A binder for this site on a bacterial winged helix-turn-helix DNA-binding domain-containing protein has to cover a chemically mixed surface. The helices put leucine, methionine and tryptophan beside glutamines and charged residues, while the adjoining loops present serine hydroxyls and backbone groups. Burying nonpolar surface generally pays, but a polar group that loses its water needs a new partner.

Target sequence: MAATTSWLSLTDLGRIYGISAIHCGKTLEHQGWRDRRGRPTQSALDANAAMQTGPHGQGRTVLWNRTVCSQLLEQKGYEPMSRTLQVEQWTQLLEALQVGSPSITATADQMAEEMPGELLEDVNHQLAARGCRYRVSPRSLHARH

Starting minibinder, 75 residues: SDKDLIEELVSGDYDSQEEFLEAASEVLIAMGLPLTAENLSILYKNAQDYKRKAAAGEYTQADLDEYYDELMAAN

Structure prediction before any mutation:
Amino acid sequence: MAATTSWLSLTDLGRIYGISAIHCGKTLEHQGWRDRRGRPTQSALDANAAMQTGPHGQGRTVLWNRTVCSQLLEQKGYEPMSRTLQVEQWTQLLEALQVGSPSITATADQMAEEMPGELLEDVNHQLAARGCRYRVSPRSLHARH
Amino acid sequence: SDKDLIEELVSGDYDSQEEFLEAASEVLIAMGLPLTAENLSILYKNAQDYKRKAAAGEYTQADLDEYYDELMAAN
């Protein structure tokens, strides 16, 4: 029986370790698991580190094995990002977007769509503690049918 | 190094400004700099400058040094 694992985008894998999808991808590329076009190599497939999804003959999504890729990332010295640090990062980012600047067109609402939902209560609590009036909406997406 | 983090950030391909801002916030945290609208804007402007110069074959180490210096001058 194959071990149960989550299959993640680079963005989601990076969030576990507090690094960007770009940084994650470069680490996988350096391991020889990802080519310069972002496709998994044969080595990655052999290691069960990646899979491609989607219909044959169409653009395909690459997903990465959380268990296997986490082992690599931790061997390279990355540590899982603590819940406290994740909450602090999202709080500061949303607060910065409330202040805004001429070149930043993304809004706090748009940015919050990328935030993991399990952080919502803690982030809203910390925003309030910092005197920021912005709040992440509990049901900001309409995809709940 | 801090300059390596900046170079990885500005040279990356992003599908949206939100994706860039998330990566930029991680760079600021790694450098120990505050997550402010000003710092995010400096990094975004530098990424746009990088893309233009790299496409023209004009990007050099002096550009990276300037990106770093500008960020440090603001902080």

All structures and effects on binding described here were computed, and none was measured.

In the starting model, the binder's second helix supplied most of the interface, helped by the first and third helices and the connecting loops. Each trial was compared with the current lead, meaning the best design up to that point.

## Trial 1: position 41

Changing serine 41 to glutamate was evaluated for its effect on binding, and the prediction was strongly favorable. Ser41, in the binder's third helix, had hydrogen-bonded to target Ser103. Glu41 reached further along that target loop, bonding to Ser101 and to both the side chain and backbone of Ser103 while resting against Pro102.

A carboxylate can accept hydrogen bonds from hydroxyls and backbone amides together, which probably explained the gain. It came despite the loss of the bond from binder Ser25 to target Gln89. This variant became the current lead.

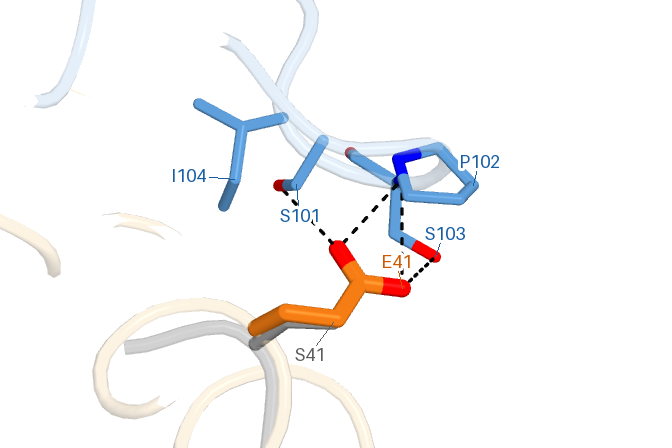
Serine 41 to glutamate, with the old side chain gray, the new one orange, and target Ser101, Pro102, Ser103 and Ile104 blue. Each close-up shows one of several predicted models, with close polar atoms joined by dashes; some don't hold up in repeat predictions, and the text doesn't count them.

## Trial 2: position 41

Relative to the current lead, glutamate 41 to leucine was predicted to disfavor complex formation heavily. The variant could not be placed reliably on the target, so there were no new contacts to inspect. Leucine's side chain cannot form hydrogen bonds, and it presumably left target Ser101 and Ser103 without their partner.

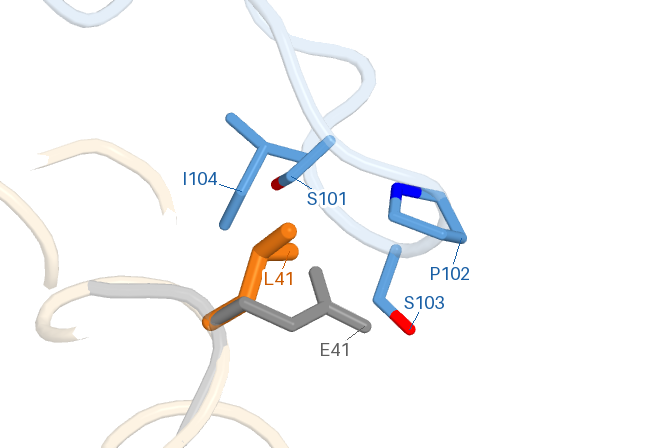
Glutamate 41 to leucine, laid onto the earlier design's pose beside target residues Ser101 to Ile104.

## Trial 3: position 41

The glutamate 41 to tyrosine variant performed far worse than the current lead in the prediction. It too lacked a trustworthy bound arrangement. Tyrosine can hydrogen-bond, but a neutral hydroxyl at the end of a bulky ring was apparently no substitute for the carboxylate among the target's serines.

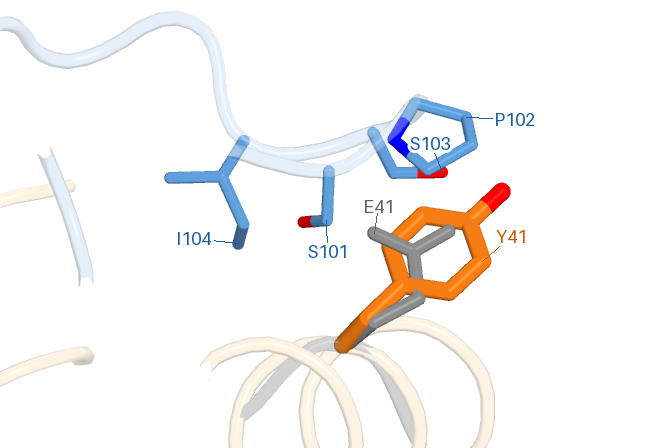
Glutamate 41 to tyrosine, superimposed on the earlier design's pose near target residues Ser101 to Ile104.

## Trial 4: position 35

For leucine 35 to glutamate, the computed call on binding was strongly unfavorable. Leu35, in the loop between the binder's second and third helices, had lain against target Gln92 and Leu93. With glutamate, no dependable complex emerged. A likely cause was the cost of stripping water from a charge next to a partly nonpolar patch.

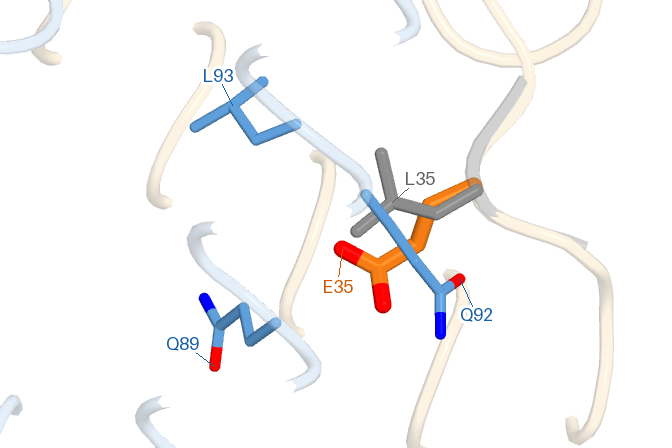
Leucine 35 to glutamate, laid onto the earlier design's pose with target Gln89, Gln92 and Leu93.

## Trial 5: position 35

Changing leucine 35 to tyrosine seemed, in the model, to disfavor complex formation by a wide margin. The ring met target Gln89 and Gln92 but gave up Leu93, and binder Glu26 lost its packing against target Gly18 and Ile19. The large, flat side chain may have fitted this spot poorly and disturbed the neighboring interface. The current lead kept Leu35.

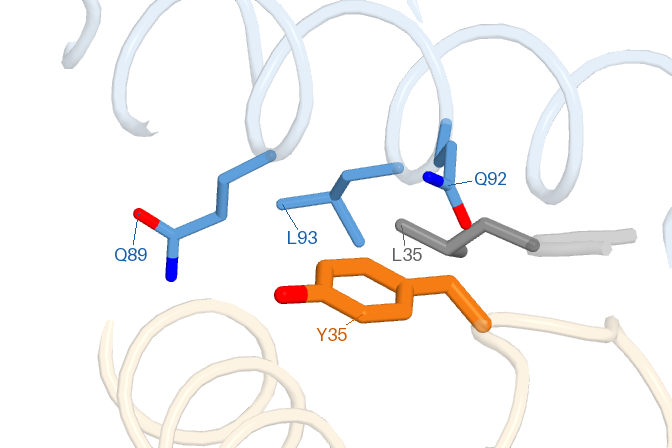
Leucine 35 to tyrosine beside target Gln89, Gln92 and Leu93.

## Trial 6: position 26

The glutamate 26 to alanine variant was predicted to perform on par with the current lead. Glu26, in the binder's second helix, had rested against target Gly18 and Ile19, whereas alanine only grazed Gly18 and Gln89. Since removing most of the side chain made little difference, the glutamate probably contributed little on balance. The change was not kept.

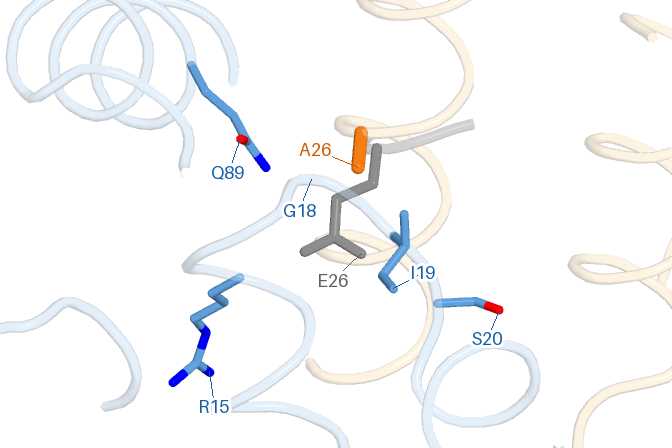
Glutamate 26 to alanine with target Arg15, Gly18, Ile19, Ser20 and Gln89.

## Trial 7: position 41

When glutamate 41 to phenylalanine was evaluated, the predicted effect on binding was sharply unfavorable. As with leucine and tyrosine, the binder found no convincing placement. Phenylalanine offers no replacement for the hydrogen bonds to target Ser101 and Ser103, and together these variants suggested that bulky, largely nonpolar groups did not suit that loop.

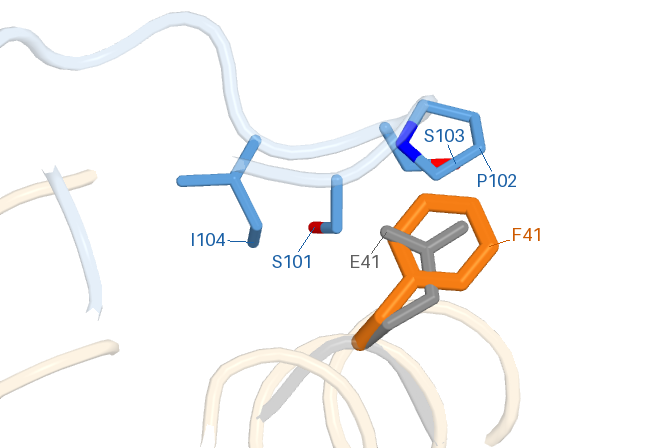
Glutamate 41 to phenylalanine, overlaid on the earlier design's pose next to target residues Ser101 to Ile104.

## Trial 8: position 19

Relative to the current lead, glutamate 19 to glycine appeared to leave modelled complex formation unaffected. Glu19, in the binder's second helix, had only brushed target Thr11, and glycine made no consistent contact. Glycine tends to destabilize helices, but no such penalty showed in this comparison. Glu19 stayed.

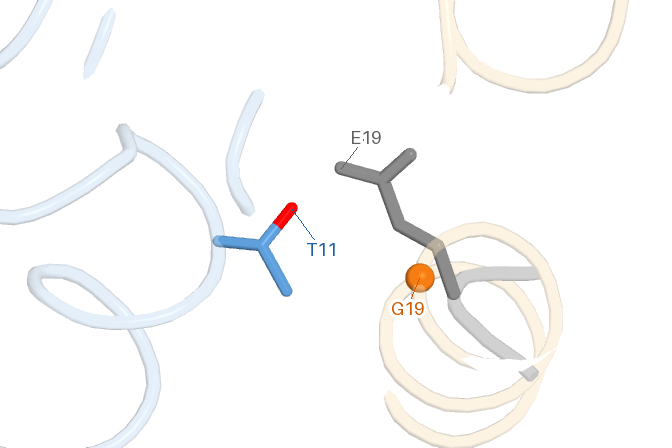
Glutamate 19 to glycine near target Thr11.

## Trial 9: position 35

Against the target, the leucine 35 to isoleucine variant was computed to perform better than the current lead. Ile35 kept the contacts with target Gln92 and Leu93, added Gln89, and hydrogen-bonded to Gln92 through its own backbone. Binder Ser25 also regained its bond to target Gln89.

Isoleucine matches leucine in size and nonpolar character but branches closer to the backbone, which may have seated the loop more snugly without glutamate's charge or tyrosine's bulk. Ile35 joined Glu41 in the current lead.

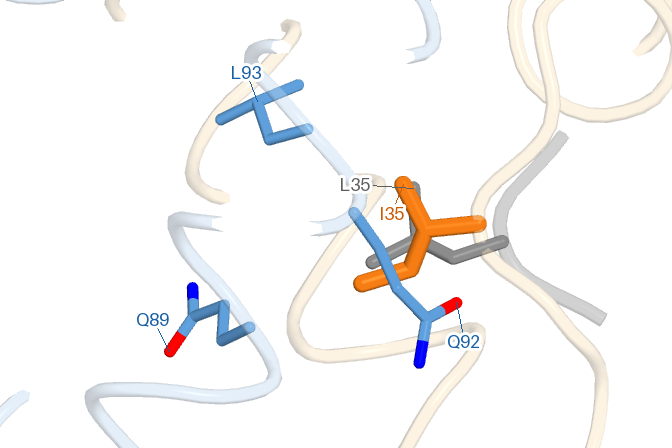
Leucine 35 to isoleucine with target Gln89, Gln92 and Leu93.

## Trial 10: position 26

The computed call on glutamate 26 to tyrosine was strongly favorable for binding. In the current lead, Glu26 had made only glancing contact with target Arg15 and Gln89. Tyr26 lay across target Gly18, Ile19 and Ser20 and extended to Met81 and Gln89. Elsewhere, binder Gln17 gained packing with target Ala106, and binder Leu21 with target Leu97.

The broad ring probably filled space that neither glutamate nor alanine had used well, linking parts of the target far apart in sequence. Tyr26 was carried forward.

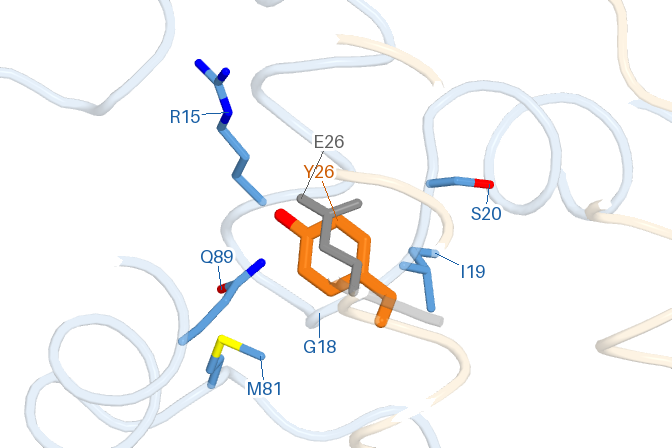
Glutamate 26 to tyrosine among target Arg15, Gly18, Ile19, Ser20, Met81 and Gln89.

## Trial 11: position 45

Changing lysine 45 to serine was predicted to leave complex formation essentially as it was. From the binder's third helix, both side chains merely skimmed target Ser103, so neither length nor positive charge seemed to matter much there. The current lead was unchanged.

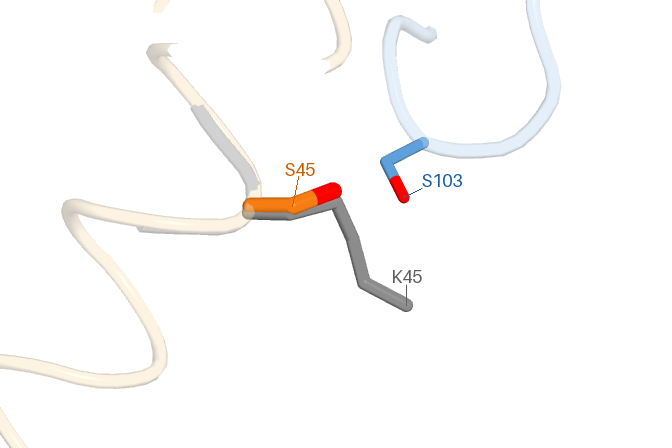
Lysine 45 to serine near target Ser103.

## Trial 12: position 40

The leucine 40 to phenylalanine variant came out level with the current lead in predicted binding. Leu40, in the binder's third helix, had scarcely reached target Leu93, Ala96 and Ile104. The larger ring settled against them, and binder Tyr44 also gained contact with Ile104.

However, binder Ile35 lost its backbone bond to target Gln92 and its contact with Leu93. The gains and losses may have cancelled, and Leu40 was retained.

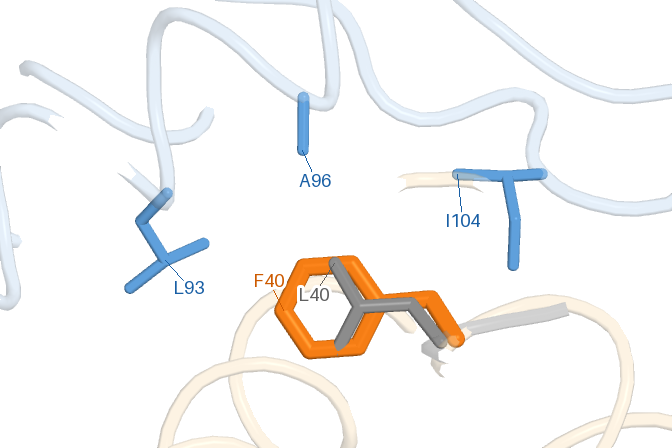
Leucine 40 to phenylalanine with target Leu93, Ala96 and Ile104.

## Trial 13: position 37

Changing alanine 37 to lysine was assessed for its effect on binding, and the prediction was neutral. Ala37, in the binder's third helix, had sat against target Ala96 and Val99. Lysine kept Val99 and hydrogen-bonded to the backbone of Gly100.

Meanwhile, binder Glu41 picked up target Ile104 but lost its packing with Ser101 and Pro102 and its bond to the Ser103 backbone. This looked like an even trade along the same stretch of target, and it was not adopted.

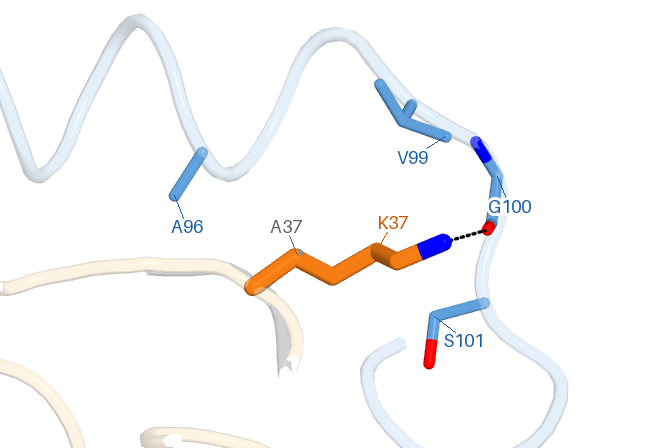
Alanine 37 to lysine beside target Ala96, Val99, Gly100 and Ser101.

## Trial 14: position 18

Compared with the current lead, glutamate 18 to valine seemed neither to favor nor to disfavor the modelled complex. Glu18, in the binder's second helix, had contacted target Ala106, Gln110, Met111 and Glu114. Valine kept all but Ala106, while binder Glu22 lost its packing against target Arg15. Glu18 had formed no salt bridge or hydrogen bond with the target, which may explain why its charge was dispensable. Valine was not carried forward.

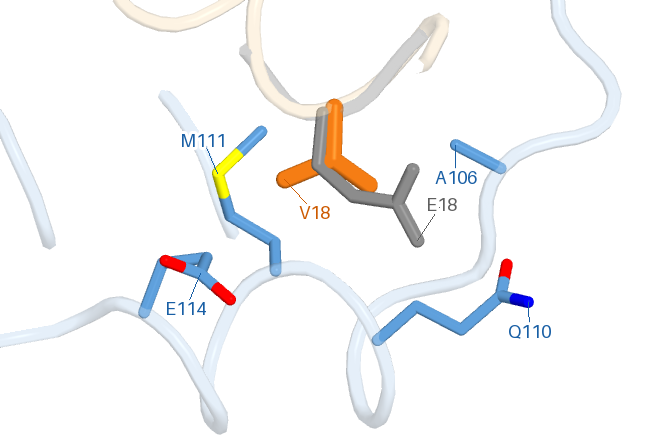
Glutamate 18 to valine with target Ala106, Gln110, Met111 and Glu114.

## Trial 15: position 18

The glutamate 18 to tryptophan variant performed about as well as the current lead in the calculation. Of glutamate's target contacts, tryptophan retained only Glu114, and binder Leu21 lost its packing against target Leu97 and Met111. The contacts did not explain why these losses were tolerated. Glu18 remained.

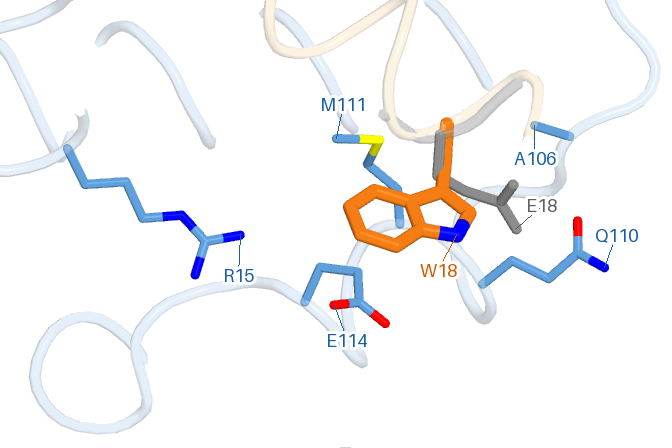
Glutamate 18 to tryptophan near target Arg15, Ala106, Gln110, Met111 and Glu114.

## Trial 16: position 26

For tyrosine 26 to isoleucine, the predicted effect on binding was strongly unfavorable. Isoleucine still met target Gly18 and Ile19 but no longer covered Ser20, Met81 or Gln89. Binder Gln17 and Leu21 lost the contacts that had arrived with tyrosine, and binder Glu22 lost its packing with target Arg15. A new contact between binder Ile29 and target Leu85 did not compensate.

Nonpolar character alone was apparently insufficient without tyrosine's reach and shape, and the current lead kept Tyr26.

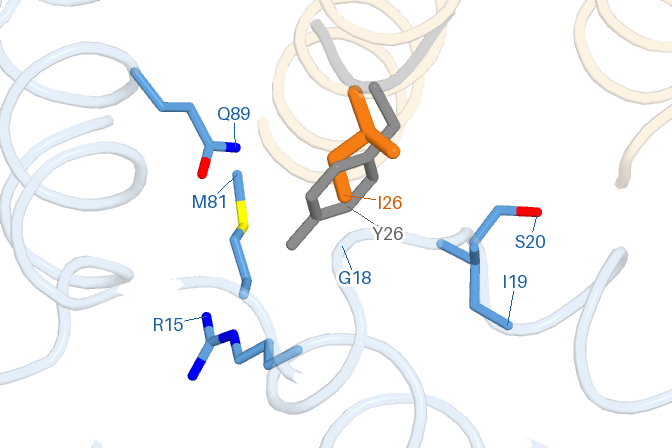
Tyrosine 26 to isoleucine among target Arg15, Gly18, Ile19, Ser20, Met81 and Gln89.

## Trial 17: position 13

Relative to the current lead, aspartate 13 to glutamate was predicted to make no real difference to complex formation. In the loop after the binder's first helix, either acid made only marginal contact with target Ile22. The extra methylene preserved the charge and found no new partner, and the change was not kept.

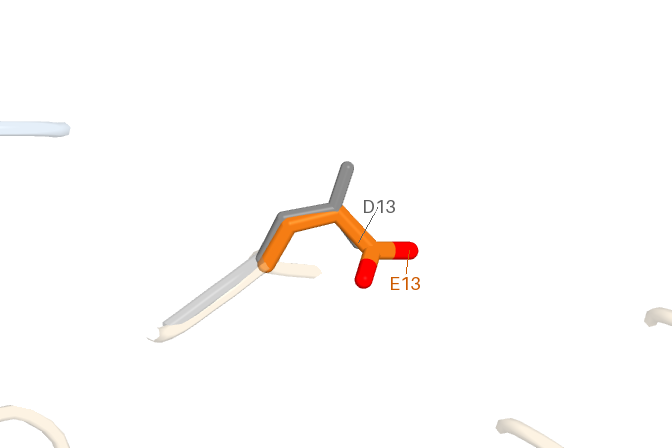
Aspartate 13 to glutamate, with no target residue close enough to be drawn.

## The overall best and what the target wants

The best design combined serine 41 to glutamate, leucine 35 to isoleucine and glutamate 26 to tyrosine. It ranked far above the start in predicted binding, and its interface was modelled with confidence.

Final sequence: SDKDLIEELVSGDYDSQEEFLEAASYVLIAMGLPITAENLEILYKNAQDYKRKAAAGEYTQADLDEYYDELMAAN

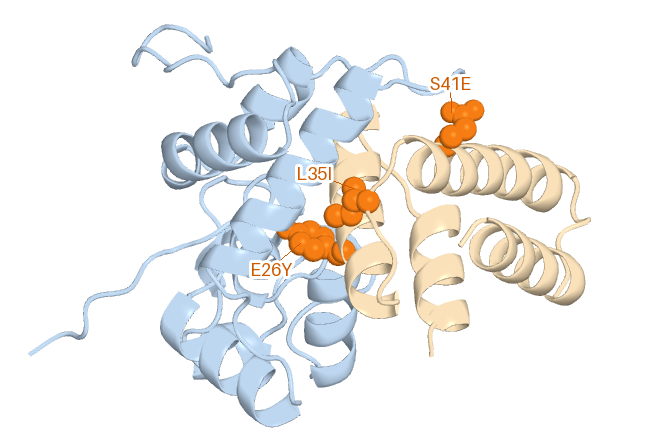
The whole final complex, with the target pale blue, the binder pale orange and the side chains that differ from the start as orange spheres.

The predictions favored glutamate at binder position 41 to accept hydrogen bonds from the target's Ser101 to Ser103 loop. At 35 they favored a branched aliphatic side chain, isoleucine over leucine, against target Gln89, Gln92 and Leu93. At 26 they favored tyrosine, reaching from the target's Gly18 to Ser20 loop across to Met81 and Gln89, although no variant separated the role of its ring from that of its hydroxyl.

Around these positions, binder Gln17 hydrogen-bonded to the target backbone at Ser103, Thr105 and Ala106, and binder Leu21 nestled against target Leu97, Ile104 and Met111. Binder Glu22 formed a salt bridge with target Arg15, and binder Ser25 bonded to target Gln89. These residues were never varied, so their importance was inferred from structure alone.

The changes tried at binder positions 13, 18, 19, 37, 40 and 45 made little predicted difference, even when they added local contacts. The predictions argued against bulky nonpolar or aromatic residues at 41, an acid or a large ring at 35, and giving up the tyrosine at 26 for a shorter side chain.